A tryptophan sits among leucines on a helix of the target, a bacterial putative restriction endonuclease domain-containing protein. Together with a nearby β-strand, that helix formed the site for an 82-residue minibinder.

Target sequence: MQWSDVISDPSLGNLPYNIELDARGKILMSPASNRHAIQQARLVRLLVEWLDTGEIASECSIGTHQGVKVTDVAWMSTAFLGRHGDTTPYPQAPELCIEILSP

Starting binder: NEEEVEEEGDRLRYTFNLGSDDEDNIRIIIQFDKPDGDEEKIRKQVKKPFKDGPYELEDDSSFESLKDALKAFIQLLADYLK

Predicted complex (target, then binder):
């Protein structure tokens, strides 16, 4: 399965799970907690308040040799955006990626 | 705080695990094109904003310190990349 199949499938877009792909193209689902969502929103707000260039995304999809990872928060420089445009997933990780980890 | 350094093609990747091992924490991953110069000096500068960790997301004081560290880091990154 490719990422384009995932983002175009309406049955996947309404699930209360974070979705990634592994290196074999299998769908990985993890439950999303409200605590995680609140912490993620706080980090996005922090970056928006303090950064005046580039762009900030939540749930940024990144193609890797390990599959498609979805980072909780990302900041992309203007140069990065110029190189990768409006692609999904990005073929390269943005300059700043933040992941919230639960034990 | 923990730091991991990798090379990925023409880019450097630094991974910082901020927070305690037994609690929720954050992982900060930075990637940028390898600048010309002394790699050890660059590594020291990149991790400097996060030196005073750990940062815990539940504590408002730690979260304010994280905000200051991220701002300093983003300014450093902008200087290196542009």
């Amino acid at each position: 399965m490719q990422w384009s199949d995932v983002i175009s499938d309406p049955s996947l877009g309404n699930l209360p799970y974070n979705i990634e792909l592994d290196a074999r193209g299998k769908i990985l689902m993890s439950p999303a907690s409200n605590r995680h969502a609140i912490q993620q929103a706080r980090l996005v707000r922090l970056l928006v308040e303090w950064l005046d260039t580039g762009e900030i995304a939540s749930e940024c999809s990144i193609g890797t040799h390990q599959g498609v990872k979805v980072t909780d928060v990302a900041w992309m420089s203007t140069a990065f955006l110029g190189r990768h445009g409006d692609t999904t997933p990005y073929p390269q990780a943005p300059e700043l990626c933040i992941e919230i980890l639960s034990p | 705080n923990e730091e991991e350094v990798e090379e990925e093609g023409d880019r450097l990747r630094y991974t910082f695990n901020l927070g305690s091992d037994d609690e929720d924490n954050i992982r900060i991953i930075i990637q940028f094109d390898k600048p010309d110069g002394d790699e050890e000096k660059i590594r020291k500068q990149v991790k400097k904003p996060f030196k005073d960790g750990p940062y815990e997301l539940e504590d408002d004081s730690s979260f304010e310190s994280l905000k200051d560290a991220l701002k300093a880091f983003i300014q450093l990154l902008a200087d290196y990349l542009k």

Every structure and binding outcome here was predicted by computation, and none was measured.

In the starting model, the binder's third strand and the loop before it paired with the target's strand: binder N25, R27, I29 and Q31 made backbone hydrogen bonds to target L101, E99, C97 and E95, respectively. The binder's second helix covered a hydrophobic surface that included that tryptophan, target W50, while acidic binder residues formed salt bridges with target R35 and R42. Each step mutated the current lead, the best binder up to that point.

## Step 1: I30→N

Introducing I30→N gave a decline in predicted binding. The isoleucine, on the pairing strand, had only grazed target E95 and L96, yet the asparagine variant could not be placed reliably. Such light contacts explain little, though a polar residue with low strand propensity may have unsettled the strand. The starting design remained the lead.

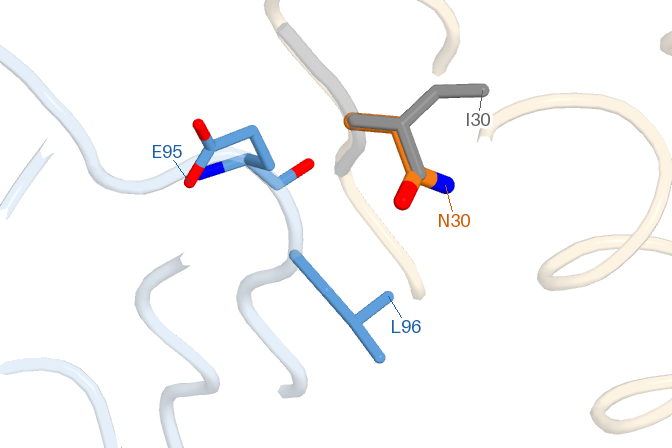
I30→N beside target E95 and L96, with the old side chain gray, the new one orange and target residues blue. Throughout, dashed lines are the polar contacts of just the one model drawn; the text goes by what most predictions agree on, which may be fewer bonds.

## Step 2: D22→W, L70→H, L81→V, K82→A

Following D22→W, L70→H, L81→V and K82→A, predicted affinity was roughly maintained. Binder L70 had rested against target L46, L47 and I98, whereas histidine found no lasting partner, and positions 81 and 82 lost their faint contacts. The binder shifted, and its W22 made a backbone hydrogen bond to target R35. Gains may have offset losses, and the mutations were not kept.

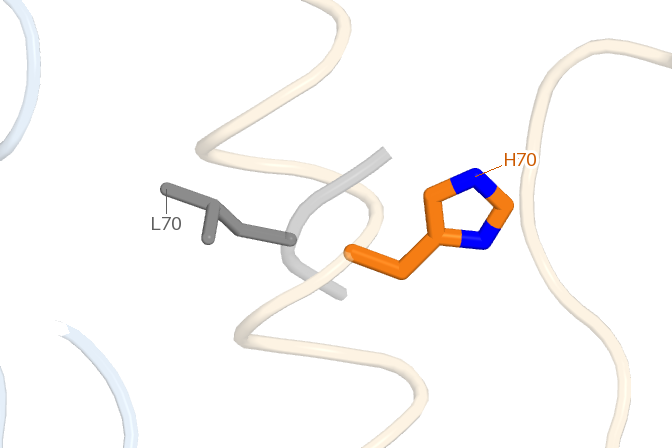
L70→H, with the old binder laid onto the new pose and no target residue near enough to draw.

## Step 3: I26→K, K67→V

Incorporating I26→K and K67→V sharply reduced predicted affinity. Binder I26 had lain lightly along target I98, E99 and I100, and binder K67 had stretched over target L46 and W50. No dependable pose emerged. A charge beside hydrophobic residues or a short, β-branched side chain in the helix could have been responsible, and both were dropped.

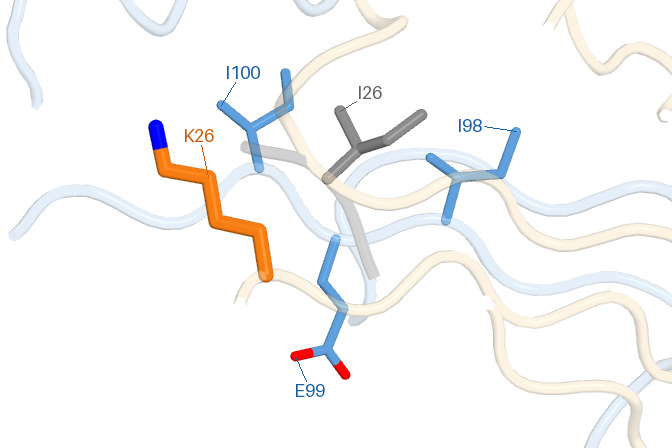
I26→K near target I98, E99 and I100, with the variant laid onto the earlier pose.

## Step 4: F63→W

Introducing F63→W improved predicted binding. On the binder's second helix, phenylalanine had contacted target R42 and L43. Tryptophan stayed against the arginine, while binder I26 took up packing on target L43. The broader indole plausibly offered a better surface for the long arginine side chain. This variant became the current lead.

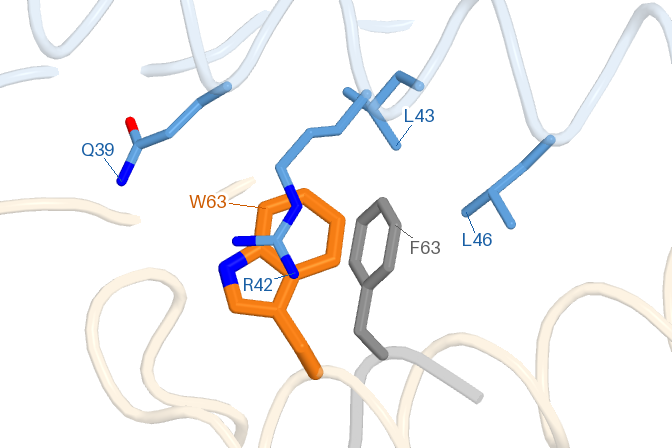
F63→W with target Q39, R42, L43 and L46.

## Step 5: R27→K, I28→Y

After R27→K and I28→Y, modelled affinity increased over the current lead. Binder I28 had leaned on target I98; tyrosine instead reached target L43 and I100 and hydrogen-bonded to target Q39. A ring with a polar tip seems suited to this partly greasy, partly polar junction of helix and strand.

The strand pairing also slid by two residues, so that the backbone of binder residue 27 bonded to target L101 in place of E99, and binder I29 took over target E99. The salt bridges from binder positions 24 and 27 were lost. Neither mutation was tested alone, and both were carried forward.

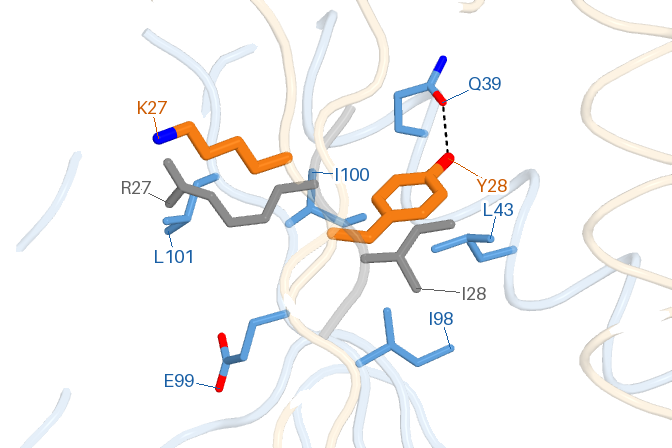
I28→Y and R27→K with target Q39, L43, I98, E99, I100 and L101, the old binder laid onto the new pose.

## Step 6: N25→T, I30→V

Incorporating N25→T and I30→V greatly lowered computed affinity. Binder I30 had been seated on target I98, but valine only brushed target E95. The strand slipped back to its original register: binder T25 gained a backbone bond to target L101, which asparagine had scarcely reached, and binder K27 and I29 paired with target E99 and C97. The loss may reflect that slippage. The lead was unchanged.

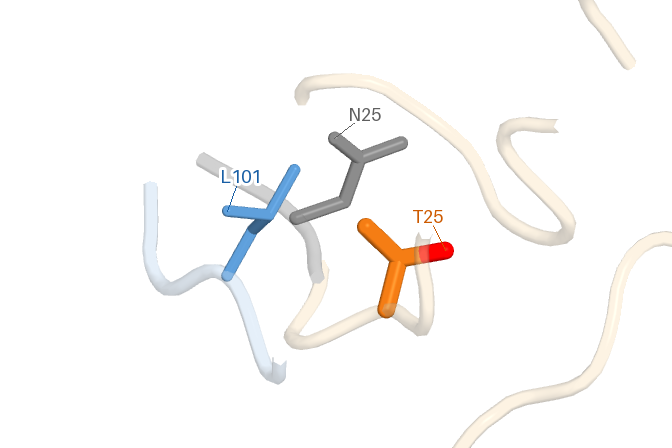
N25→T beside target L101, with the old binder superposed on the new pose.

## Step 7: L70→V, K71→Y

Introducing L70→V and K71→Y brought a steep decline in predicted binding. Both original helix residues had lain against target W50, and the variant had no trustworthy placement. Valine has less reach and favors helices less than leucine, while tyrosine may have crowded the indole. Their effects could not be separated, and neither was retained.

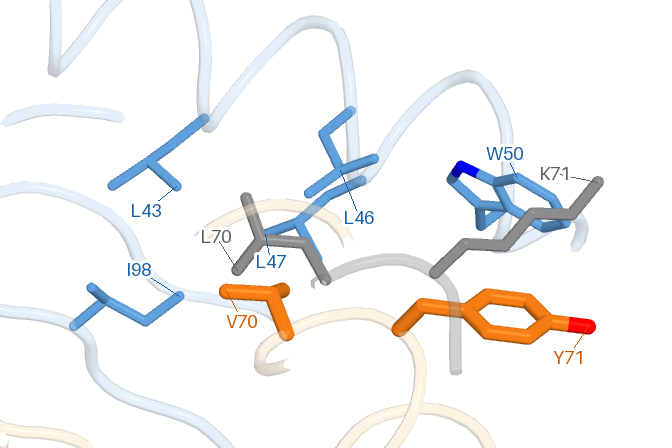
L70→V and K71→Y with target L43, L46, L47, W50 and I98.

## Step 8: E23→R, D33→F, L57→V, L81→V

With E23→R, D33→F, L57→V and L81→V, expected affinity fell far below that of the current lead. Binder D33 had paired with the backbone of target E95, binder L57 had met target Q39, and binder L81 had covered target W75 and E95. Binder E23 had been peripheral, near target P103. The variant could not be positioned with confidence, leaving the cause unresolved, and it was set aside.

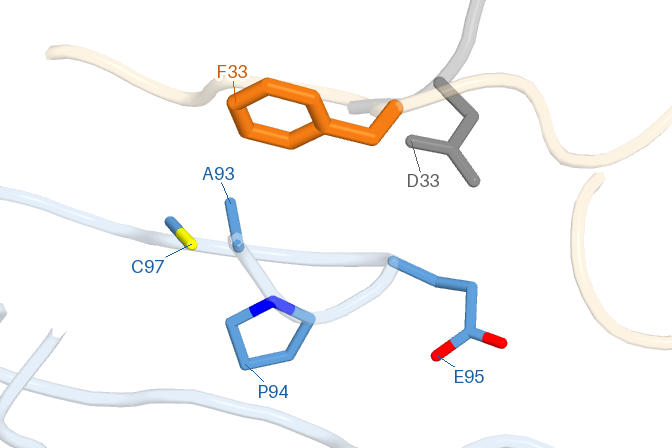
D33→F with target A93, P94, E95 and C97.

## Step 9: I74→A

Incorporating I74→A strongly reduced predicted affinity. From the binder's second helix, isoleucine had nestled among target L47, W50 and L51. Alanine reached only the tryptophan, and binder L57 also lost contact with target Q39. Since alanine suits helices well, the likely cost was an underfilled hydrophobic patch. The lead kept isoleucine.

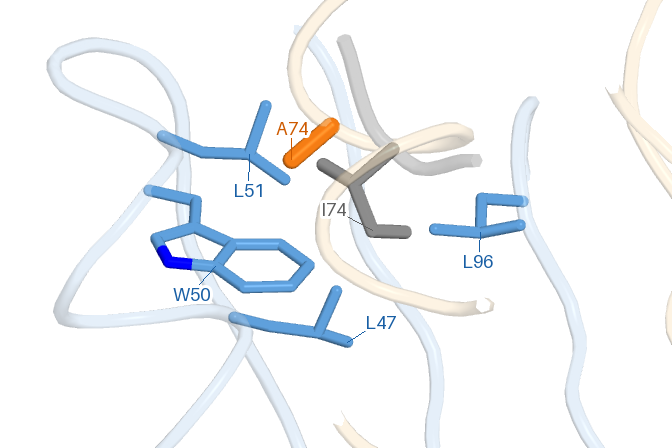
I74→A with target L47, W50, L51 and L96.

## Step 10: I29→H, Q31→W, W63→E, K67→Y

Introducing I29→H, Q31→W, W63→E and K67→Y weakened modelled binding. Both strand positions kept their backbone bonds, and binder W31 added packing on target C97 and E99. Binder residue 63 exchanged packing on target R42 and L46 for a salt bridge to target R35 and a hydrogen bond to target Q39, while binder residue 67 moved from target L46 to R42.

Binder E58 also lost its bridge to target R35. The new polar contacts perhaps failed to repay the loss of hydrophobic cover, and the lead stood.

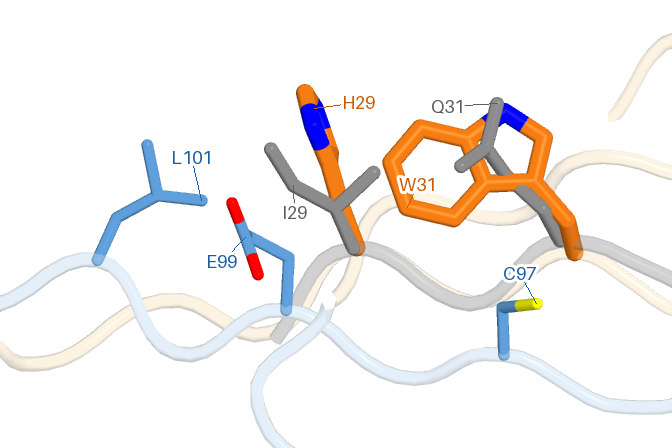
I29→H and Q31→W with target C97, E99 and L101.

## Step 11: K27→R, L57→V

Following K27→R and L57→V, predicted affinity decreased. Arginine preserved the backbone bond to target L101 and added packing there, but the shorter valine in the binder's loop hardly reached target Q39, where leucine had rested. That thinner contact is a possible explanation, although it was not isolated. Neither mutation was kept.

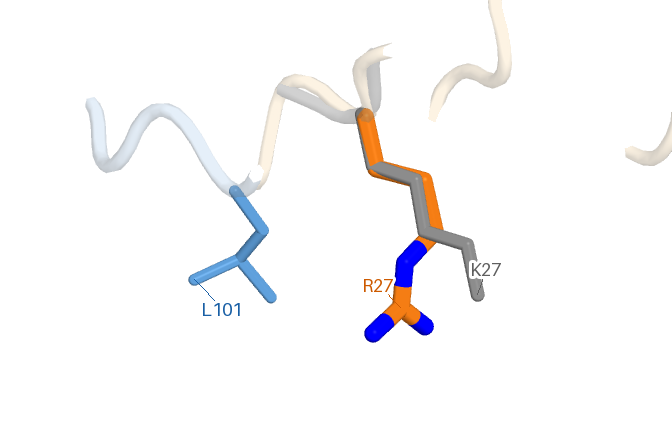
K27→R beside target L101.

## Step 12: D24→P, N25→T, L77→F, A78→L

Incorporating D24→P, N25→T, L77→F and A78→L boosted predicted affinity. Binder L77 had only skimmed target L96, whereas phenylalanine engaged target W75, E95 and L96. Binder L78 reached target L51 from a position that had lacked a steady partner. In the loop, binder P24 settled against target P103, which aspartate had only grazed, and binder T25 stayed marginal.

Fuller coverage of hydrophobic surface probably helped, though no single mutation could be credited. All four entered the current lead.

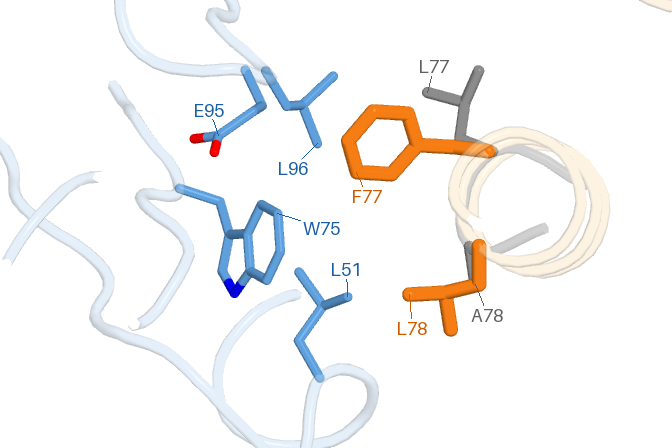
L77→F and A78→L with target L51, W75, E95 and L96.

## Step 13: I74→V, L78→Q

Introducing I74→V and L78→Q produced a large drop in computed binding. Valine held on to target W50 and L51 but lost target L47. Glutamine traded leucine's packing on target L51 for a hydrogen bond to the backbone of target W50, and the pose moved. As in step 9, removing hydrophobic bulk here appeared costly. The pair was discarded.

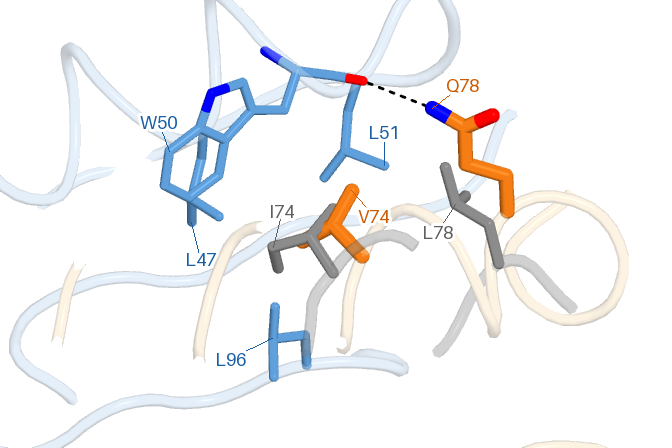
I74→V and L78→Q with target L47, W50, L51 and L96, the old binder laid onto the new pose.

## Step 14: R11→H, K27→Q, E58→M, L81→I

After R11→H, K27→Q, E58→M and L81→I, predicted affinity was much lower than the current lead's. R11, on the binder's second strand, had lain on target A93 and hydrogen-bonded to the backbone of target P94; histidine scarcely reached either. Uncharged methionine could not replace the salt bridge from binder E58 to target R35. Positions 27 and 81 kept their contacts, so the lost polar interactions seemed the likelier cause. The lead was retained.

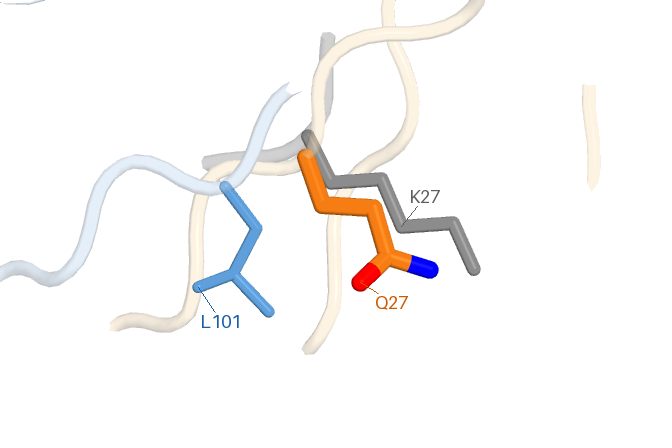
K27→Q beside target L101.

## Step 15: I30→P

Incorporating I30→P severely reduced modelled affinity. Isoleucine had sat against target I98, and the proline variant yielded no credible complex. Proline lacks a backbone amide hydrogen and fits poorly within a β-strand, so it probably distorted the segment that paired with the target. It was not carried forward.

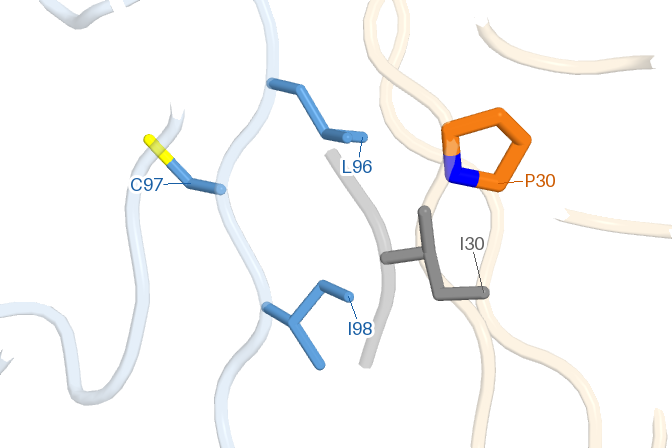
I30→P with target L96, C97 and I98, the variant laid onto the earlier pose.

## Step 16: Q31→F, P35→S

Introducing Q31→F and P35→S led to a steep fall in predicted binding. Binder Q31 had paired with target C97, but phenylalanine lay on target A93 and made its backbone bond to target E95. The strand had returned to the starting register, as in step 6. Binder loop position 35 had no lasting target contact in either form, though losing proline could have acted through the fold. The lead did not change.

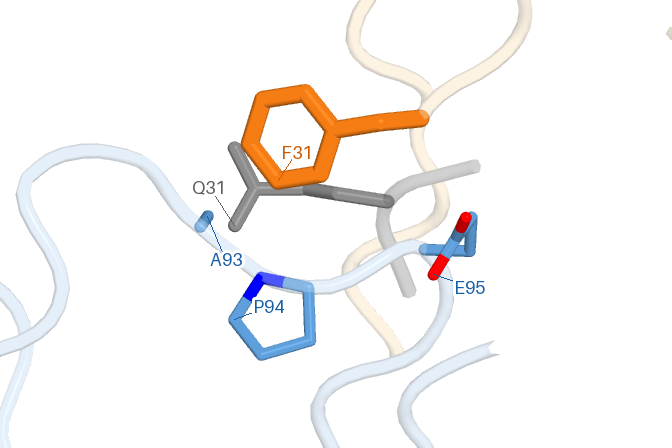
Q31→F with target A93, P94 and E95, the old binder superposed on the new pose.

## Step 17: K27→R, L57→F, K67→M, F77→D

Following K27→R, L57→F, K67→M and F77→D, expected affinity decreased greatly. Aspartate gave up the hold of binder F77 on target W75, E95 and L96, and binder residue 27 slid back to pair with target E99. Binder F57 still met target Q39, and binder M67 extended its position's contact from target L46 to L43, L47 and W50 as well. An acid facing hydrophobic residues and a glutamate plausibly outweighed that added packing. None of the four was kept.

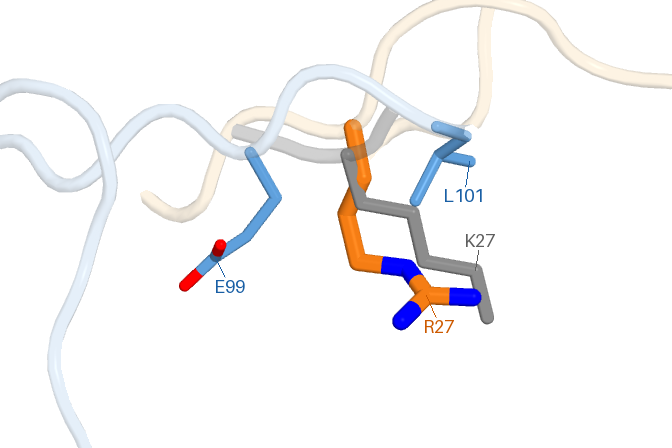
K27→R with target E99 and L101, the old binder laid onto the new pose.

## Step 18: I30→V

Incorporating I30→V alone sharply reduced predicted affinity. Valine still rested on target I98, so the contacts did not explain the loss. One missing methylene may have loosened packing at the interface or within the binder. The result suggested that this mutation had also contributed in step 6. Isoleucine stayed.

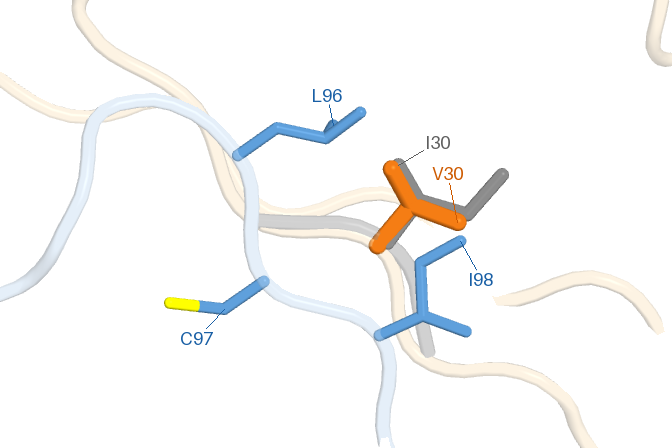
I30→V with target L96, C97 and I98.

## Step 19: K27→P, F32→L, L57→F, E58→K

Introducing K27→P, F32→L, L57→F and E58→K gave a large decline in predicted binding. In the lead, these positions had engaged target L101, L96, Q39 and R35, respectively; the variant had no reliable bound arrangement. Proline could have disrupted backbone pairing, and lysine put a positive charge where an acid had met the target's arginine, but the cause remained uncertain. The variant was dropped.

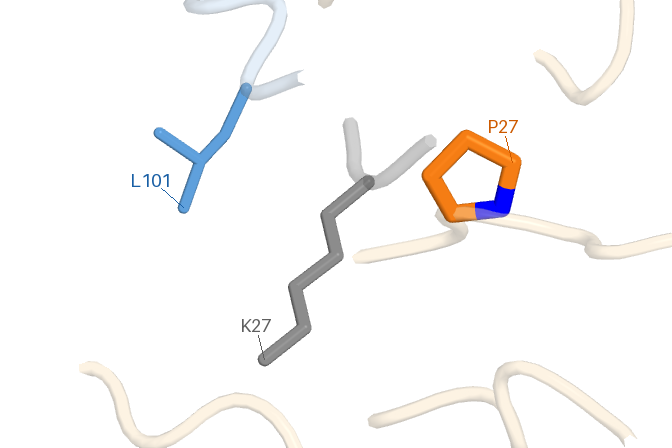
K27→P beside target L101, with the variant laid onto the earlier pose.

## The resulting design

The best design was the lead from step 12, carrying D24→P, N25→T, R27→K, I28→Y, F63→W, L77→F and A78→L. It was predicted to bind far better than the starting design, with a confidently modelled interface.

Final binder: NEEEVEEEGDRLRYTFNLGSDDEPTIKYIIQFDKPDGDEEKIRKQVKKPFKDGPYELEDDSSWESLKDALKAFIQLFLDYLK

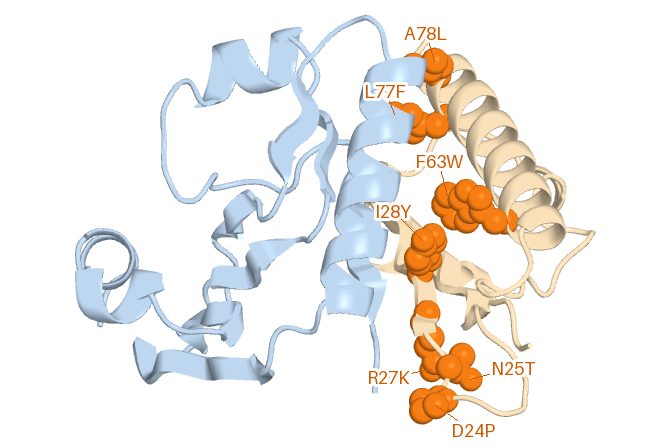
The final complex, with the target pale blue, the binder pale orange and side chains that differ from the start as orange spheres.

## What the predictions favored

The predictions favored a binder strand whose residues 27, 29, 31 and 33 paired through the backbone with target L101, E99, C97 and E95. The intervening side chains supplied packing: tyrosine at 28 for target Q39, L43 and I100, isoleucine at 30 for target I98, and phenylalanine at 32 for target L96.

On the binder's helix, they favored large hydrophobic side chains. Single mutations supported tryptophan at 63, against target R42 and L46, and isoleucine at 74, among target L47, W50 and L51. Phenylalanine at 77 and leucine at 78 extended that coverage, though their support came from combined mutations. The same caution applied to the polar contacts, binder R11 to the backbone of target P94 and binder E58 to target R35.

The clearest things to avoid were shrinking binder I74 and replacing binder I30 with asparagine, proline or even valine. Variants with proline in the pairing strand, a return to the starting register, or polar residues at 63, 77 or 78 also had weaker predicted binding, even when they gained contacts elsewhere.